Side-chain replacements in a minibinder against a DUF2726 domain-containing protein

The target is a DUF2726 domain-containing protein: MLSSYGEIKIHEVLENAGLPFSEEYEFPDLCGHCNVPLRFDFCVFDDVGDIDFLIEMNGEQHYRPIKKFGGQKAFNRQRENDVKKRRYCLEHGIKLVTIPYYDEGKISYDYIMRAAGYK

The starting binder is: NAIEELKRVLRELRDEIKRDFPGRYFGIYLVQLVEKYGKSAEEFDLEKFLDYAAEQAKRSPSERDREYGYRDPEVVKKIREFVERVVLPVLASA

Structure prediction before any mutation:
């Protein structure tokens, strides 16, 4: 389930806007280490059920090693997974919105939609 | 291809749909119903759509959608008018 303040805020924004979405979204053909499926925090659908864009809320552990999250080894694996996710989205023409932890306080409907390419 | 055209038209009207049918998944339920039961204007059945949408809304992850009254008389009137103006013409022209 949702576990961070940023994820809770994103959920609230999507709910309040009436946008259709799913949480912890997977693709059957996108896996990381040991064939564990990689997950995106949110998948926002268009009004007819096709994927509009994906959202990742990236905590500090996406940007530097953090001991309680497994240090350098976990950080390297996280970066490998991040690369796989970005490549997958590029190859399939899927928009990927990545929100860094330092933008957590800026999360709003306008922020998310602008990041997804809407004006 | 009636389904693709319906999707295209519904996407063009997304602001109207969000304003007039705020249950959240109205367009999604409409496409799903047409894919399942009626890809032509003659096959489309408003009562089947209302039943389908009401049942899907009960299981929706959205409280807004769960509480939207697909069977409220004023809502039904709006849906009928939208279906007649938008949905049936699209299905008839494909």

All structures and effects on binding are computed predictions rather than measurements.

Mutant 1. The binder receives Arg11→Asn, Lys18→Asn and Arg24→Leu. Arg11 forms salt bridges with target Asp46 and Asp50, Lys18 grazes target Asp47, and Arg24 pairs with target Glu15. Carrying these replacements, the binder is predicted to be greatly impaired in binding relative to the start, which remains the working design. No reliable pose emerges. Lost salt bridges may be responsible, but the three effects cannot be separated.

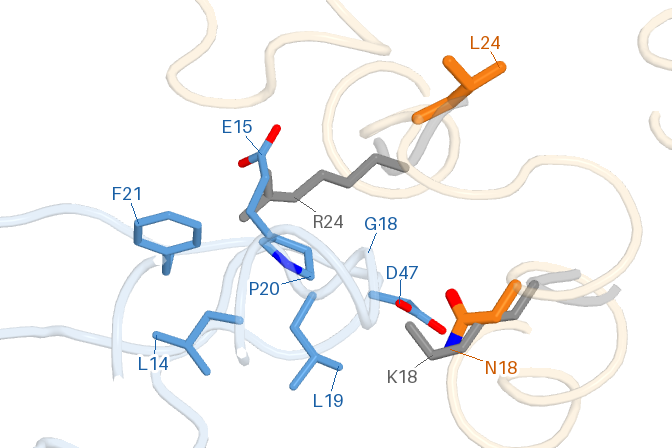
Arg24→Leu and Lys18→Asn near target Glu15, Leu19 and Asp47, with old side chains gray, new ones orange and target residues blue. Each close-up shows one of several predicted models, with close polar atoms joined by dashes; some don't hold up in repeat predictions, and the text doesn't count them.

Mutant 2. Lys7→Arg alters a residue in the binder's first helix that rests against target Val48 and pairs with Asp50. Applied to the working design, it is predicted to disfavor binding. The mutant cannot be placed with confidence. Since the charge is preserved, lysine's slimmer shape may matter.

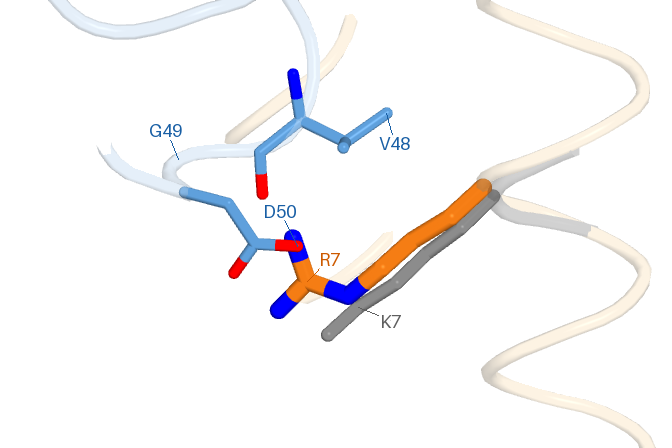
Lys7→Arg, overlaid on the earlier pose, near target Val48 and Asp50.

Mutant 3. Lys18→Arg, Arg24→Pro and Val75→Ile are combined. Lys18 in helix 1 grazes target Asp47, loop residue Arg24 engages target Glu15, Gly18 and Leu19, and Val75 in helix 5 has no steady contact. In this mutant, the modelled bond with the target is much stronger, and it becomes the working design. Arg18 forms a salt bridge with target Asp47, Pro24 only brushes target Gly18 and Pro20, and Ile75 remains uninvolved. Binder Ile28 also reaches target Phe45. The new pairing and a stiffer loop may both help, although no replacement is isolated.

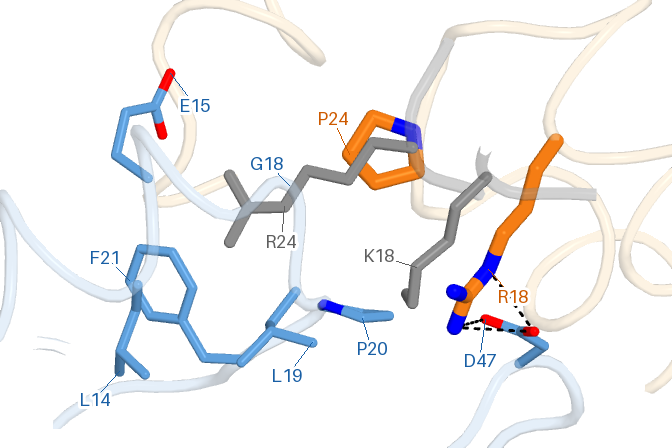
Arg24→Pro and Lys18→Arg near target Gly18, Pro20 and Asp47.

Mutant 4. Pro24→Trp replaces the proline that brushes target Gly18 and Pro20. Carrying it, the binder shows improved predicted binding and becomes the working design. Trp24 lies against target Gly18, whose backbone gains a hydrogen bond from binder Arg18. Glycine leaves the main chain exposed, which plausibly suits a broad, flat ring.

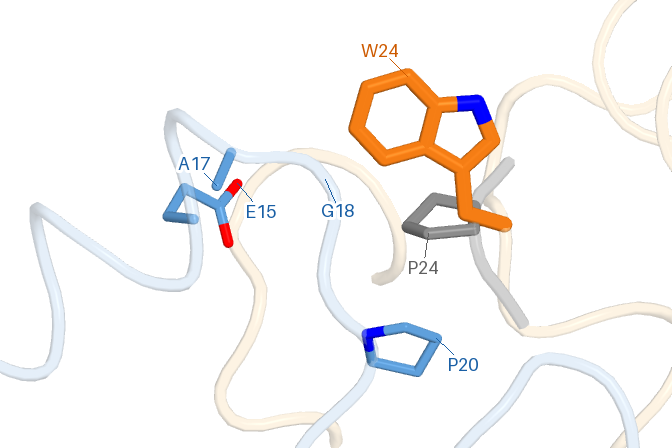
Pro24→Trp near target Gly18 and Pro20.

Mutant 5. Tyr25→Ile changes a helix 2 residue that packs against target Pro20 and hydrogen-bonds to the backbone of Phe21. Applied to the working design, it strongly disfavors computed binding. Ile25 makes no lasting contact, and binder Arg18 loses its hydrogen bond, although Trp24 now touches target Pro20. Isoleucine probably lacks the reach to stand in for tyrosine.

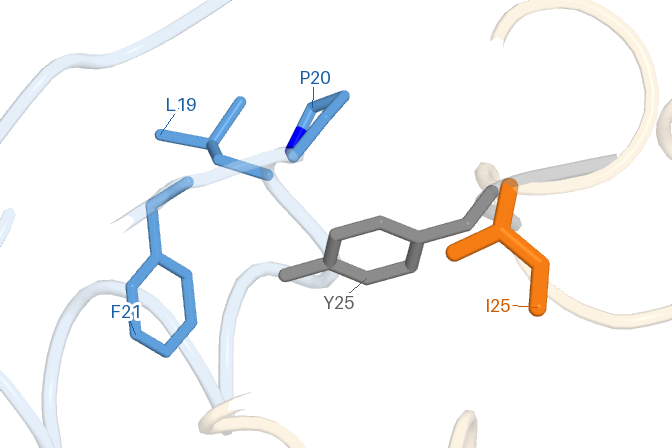
Tyr25→Ile near target Pro20 and Phe21.

Mutant 6. Trp24→Arg, Tyr37→Trp and Glu63→Val come together. Trp24 covers target Gly18, Tyr37 has no steady contact, and Glu63 in helix 4 hydrogen-bonds to target His11 and, through its backbone, to Glu15. In this mutant, the predicted association is far weaker than in the working design. No dependable pose is found. Losing the tryptophan packing or the histidine contact could contribute, but the cause is unresolved.

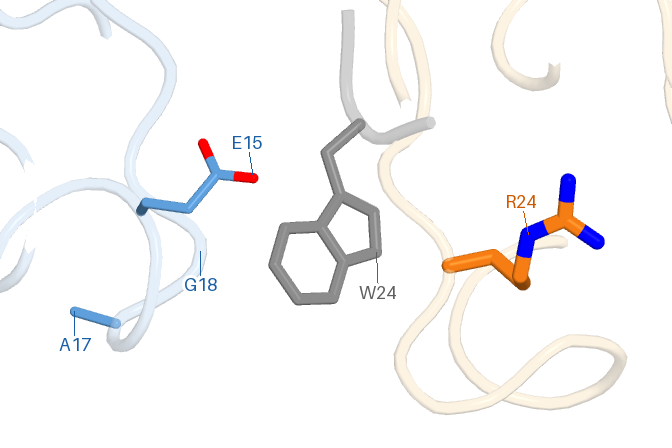
Trp24→Arg, overlaid on the earlier pose, near target Glu15 and Gly18.

Mutant 7. Arg66→Lys exchanges a helix 4 residue with no persistent target contact. With this replacement, the binder is expected to bind far less well than the working design. Lys66 likewise stays clear, while binder Arg18 loses its hydrogen bond to target Gly18. The contacts do not readily explain so large an effect.

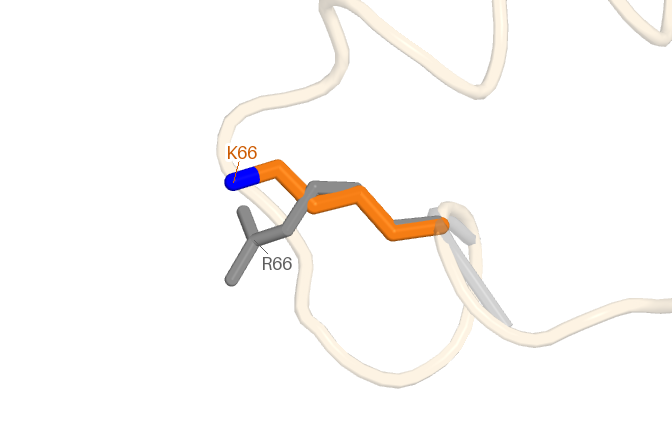
Arg66→Lys, with no target residue close enough to draw.

Mutant 8. Ile28→Val shortens a helix 2 residue that nestles among target Pro20, Phe45, Val48 and Gly49 and shares a backbone hydrogen bond with Asp47. Applied to the working design, it is predicted to disfavor binding sharply. Val28 keeps only the Pro20 and Gly49 contacts. Isoleucine's one extra carbon apparently fills this hydrophobic patch and helps seat the backbone.

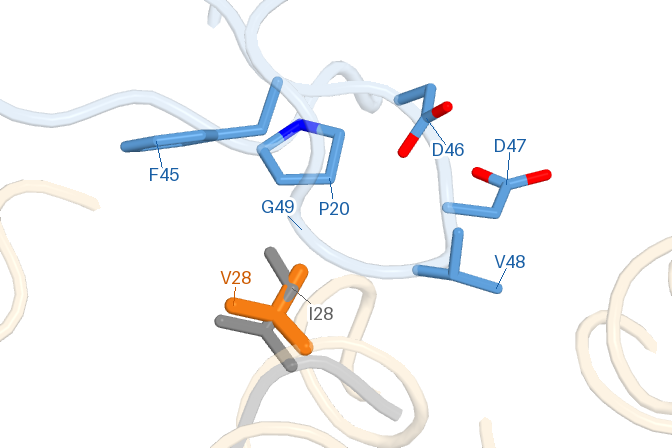
Ile28→Val near target Pro20, Phe45 and Val48.

Mutant 9. Gly27→Trp adds a side chain where helix 2 just skims target Asp47 and Val48. The modelled bond with the target is much weaker than in the working design. Trp27 presses against both residues, but binder Ile28 loses its contacts with them, and Arg18 loses its hydrogen bond. The added bulk probably props the surfaces apart.

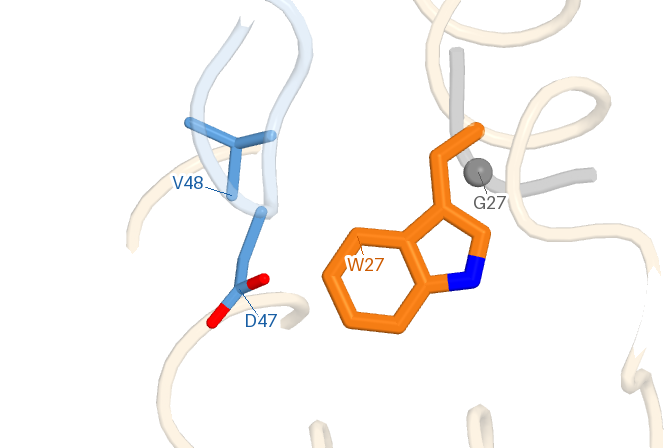
Gly27→Trp near target Asp47 and Val48.

Mutant 10. Arg14→Tyr, Tyr25→Phe and Glu63→Asn are combined. Arg14 pairs with target Asp47, Tyr25 engages target Pro20 and Phe21, and Glu63 bonds to target His11 near the like-charged Glu15. Carrying all three, the binder is severely impaired in predicted binding relative to the working design. Tyr14 and Phe25 still pack, and Asn63 keeps a backbone bond to target Glu15, but the old side chains' polar links vanish. Binder Arg18 and Ile28 also lose their bonds to target Asp47. New contacts from Arg18 and Trp24 apparently fail to compensate, though no single replacement can be blamed.

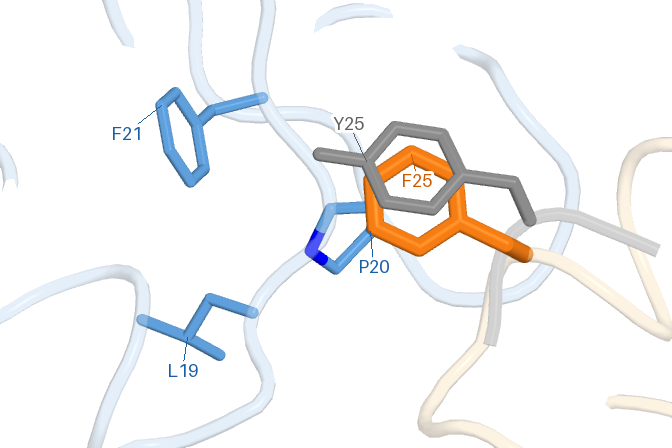
Tyr25→Phe near target Pro20 and Phe21.

Mutant 11. The replacements are Lys7→Asp, Ile28→Tyr and Arg64→Asp. Lys7 pairs with target Asp50, Ile28 occupies the hydrophobic patch, and the backbone of Arg64 bonds to target Glu15. Applied to the working design, the set heavily disfavors computed binding. The pose is uncertain. Repulsion from the acidic target and crowding by tyrosine are both plausible causes.

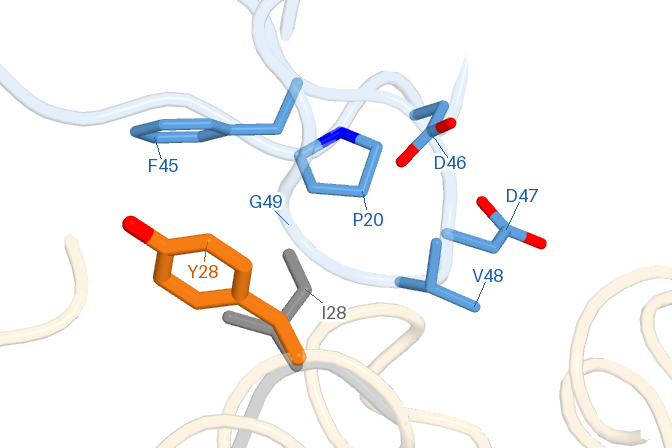
Ile28→Tyr, overlaid on the earlier pose, near target Pro20, Phe45 and Val48.

Mutant 12. Lys48→Glu reverses a charge in the binder's third helix, at a position without steady target contact. In this mutant, predicted binding is about as strong as in the working design, which is retained. Glu48 also makes no contact, which probably explains the tolerance.

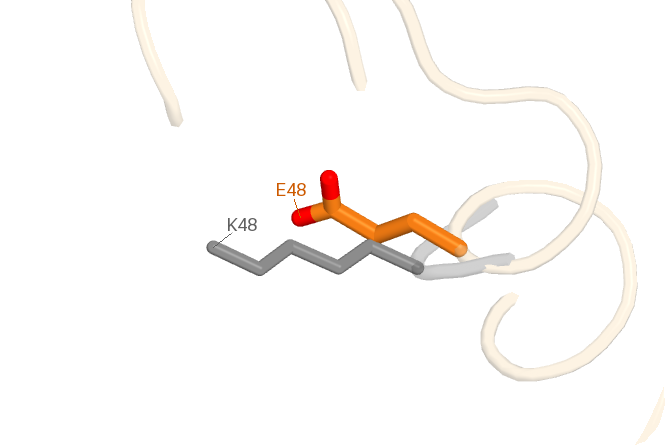
Lys48→Glu, with no target residue in drawing range.

Mutant 13. Ser62→Gln lengthens a loop residue that hydrogen-bonds to target Glu15. Carrying it, the binder falls far below the working design in modelled binding. Gln62 lies against target Glu15 and Phe21 and bonds to the backbone of Leu19 instead. These contacts seem a poor substitute for serine's short link to the glutamate.

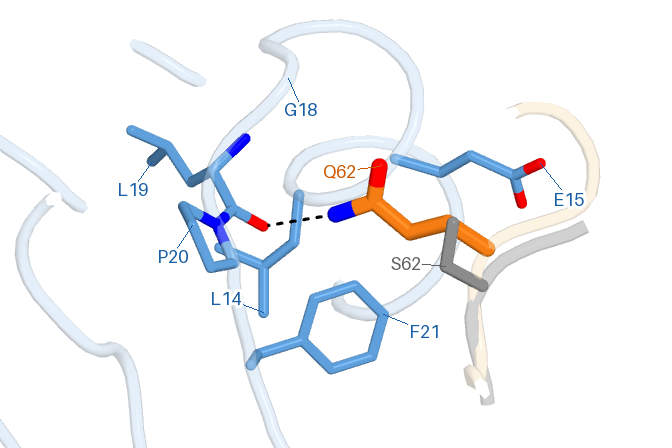
Ser62→Gln near target Glu15, Leu19 and Phe21.

Mutant 14. Lys7→Phe replaces the lysine that lies along target Val48 and pairs with Asp50. Applied to the working design, it is expected to disfavor binding greatly. No trustworthy pose results. Together with the arginine mutant, this suggests that the site prefers both positive charge and a slender chain.

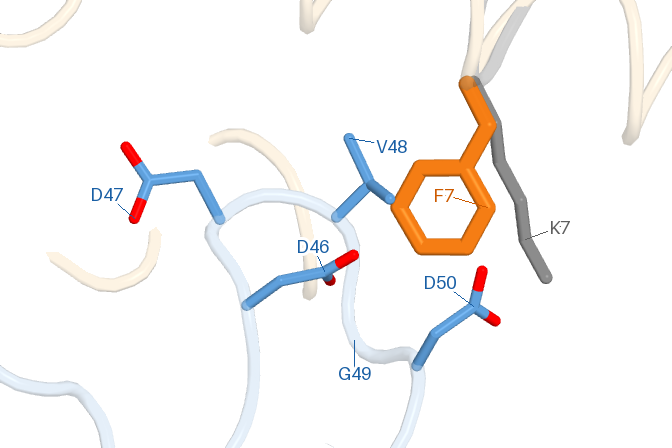
Lys7→Phe, overlaid on the earlier pose, near target Val48 and Asp50.

Mutant 15. Tyr25→Leu changes the tyrosine that contacts target Pro20 and the Phe21 backbone. In this mutant, the computed bond with the target is far weaker than in the working design. Leu25 retains the proline packing but not the hydrogen bond, and binder Arg18 and Ile28 lose their bonds to the target backbone. Hydrophobic contact alone appears insufficient here.

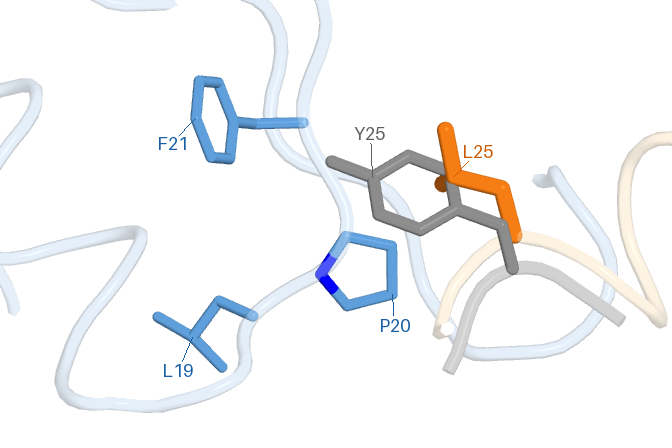
Tyr25→Leu near target Pro20 and Phe21.

Mutant 16. Ala54→Lys alters a helix 3 residue with no steady target contact. Carrying it, the binder is greatly impaired in predicted binding relative to the working design. Lys54 does not engage the target, yet the pose shifts: binder Arg14 loses its salt bridge to target Asp47, and Arg18 and Trp24 release target Gly18. The long, charged chain may disturb the binder's own packing.

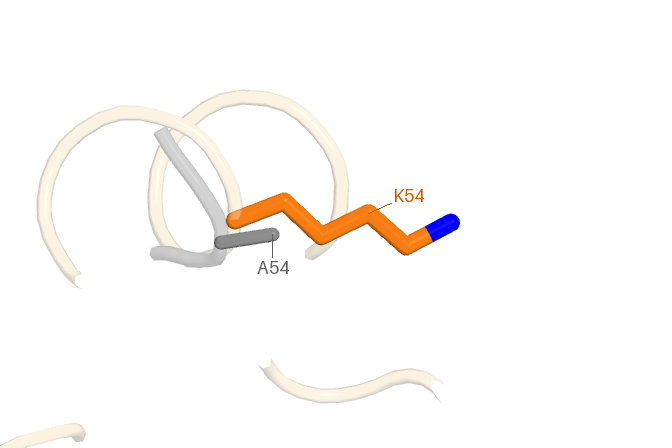
Ala54→Lys, with the old binder overlaid on the new pose and no target residue close enough to draw.

The best design overall is mutant 4, which carries Lys18→Arg, Arg24→Trp and Val75→Ile relative to the start and is predicted to bind far better: NAIEELKRVLRELRDEIRRDFPGWYFGIYLVQLVEKYGKSAEEFDLEKFLDYAAEQAKRSPSERDREYGYRDPEIVKKIREFVERVVLPVLASA

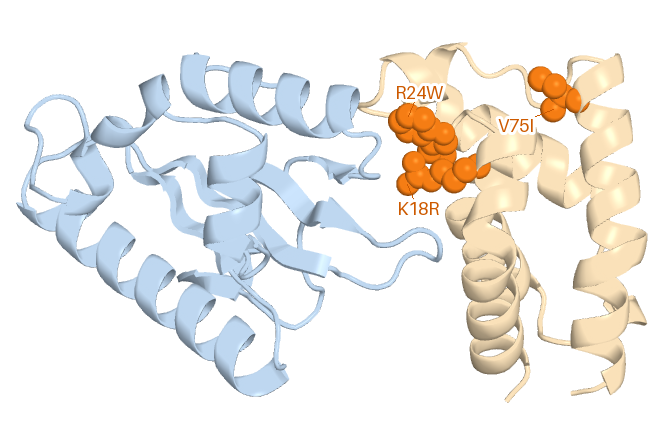
The final complex, with the target pale blue, the binder pale orange and side chains that differ from the start as orange spheres.

The predictions favor a binder that meets the target's acidic loop (Asp46, Asp47 and Asp50) with positive side chains, namely lysine at 7 and arginines at 11, 14 and 18. Binder Leu10 and Ile28 supply hydrophobic packing around target Val48, with isoleucine also reaching Pro20 and Phe45. Along target residues 18 to 21, the preferred partners are a broad tryptophan ring at 24 and a tyrosine at 25 that both packs and hydrogen-bonds. Binder residues 62 to 64 add hydrogen bonds to target Glu15 and His11, with a small serine preferred at 62.

The predictions argue against bulk at binder position 27, a shorter side chain at 28, aliphatic residues at 25, and arginine or phenylalanine at 7. They also favor keeping Ala54 and Arg66, a reminder that a residue without target contacts is not necessarily free to change.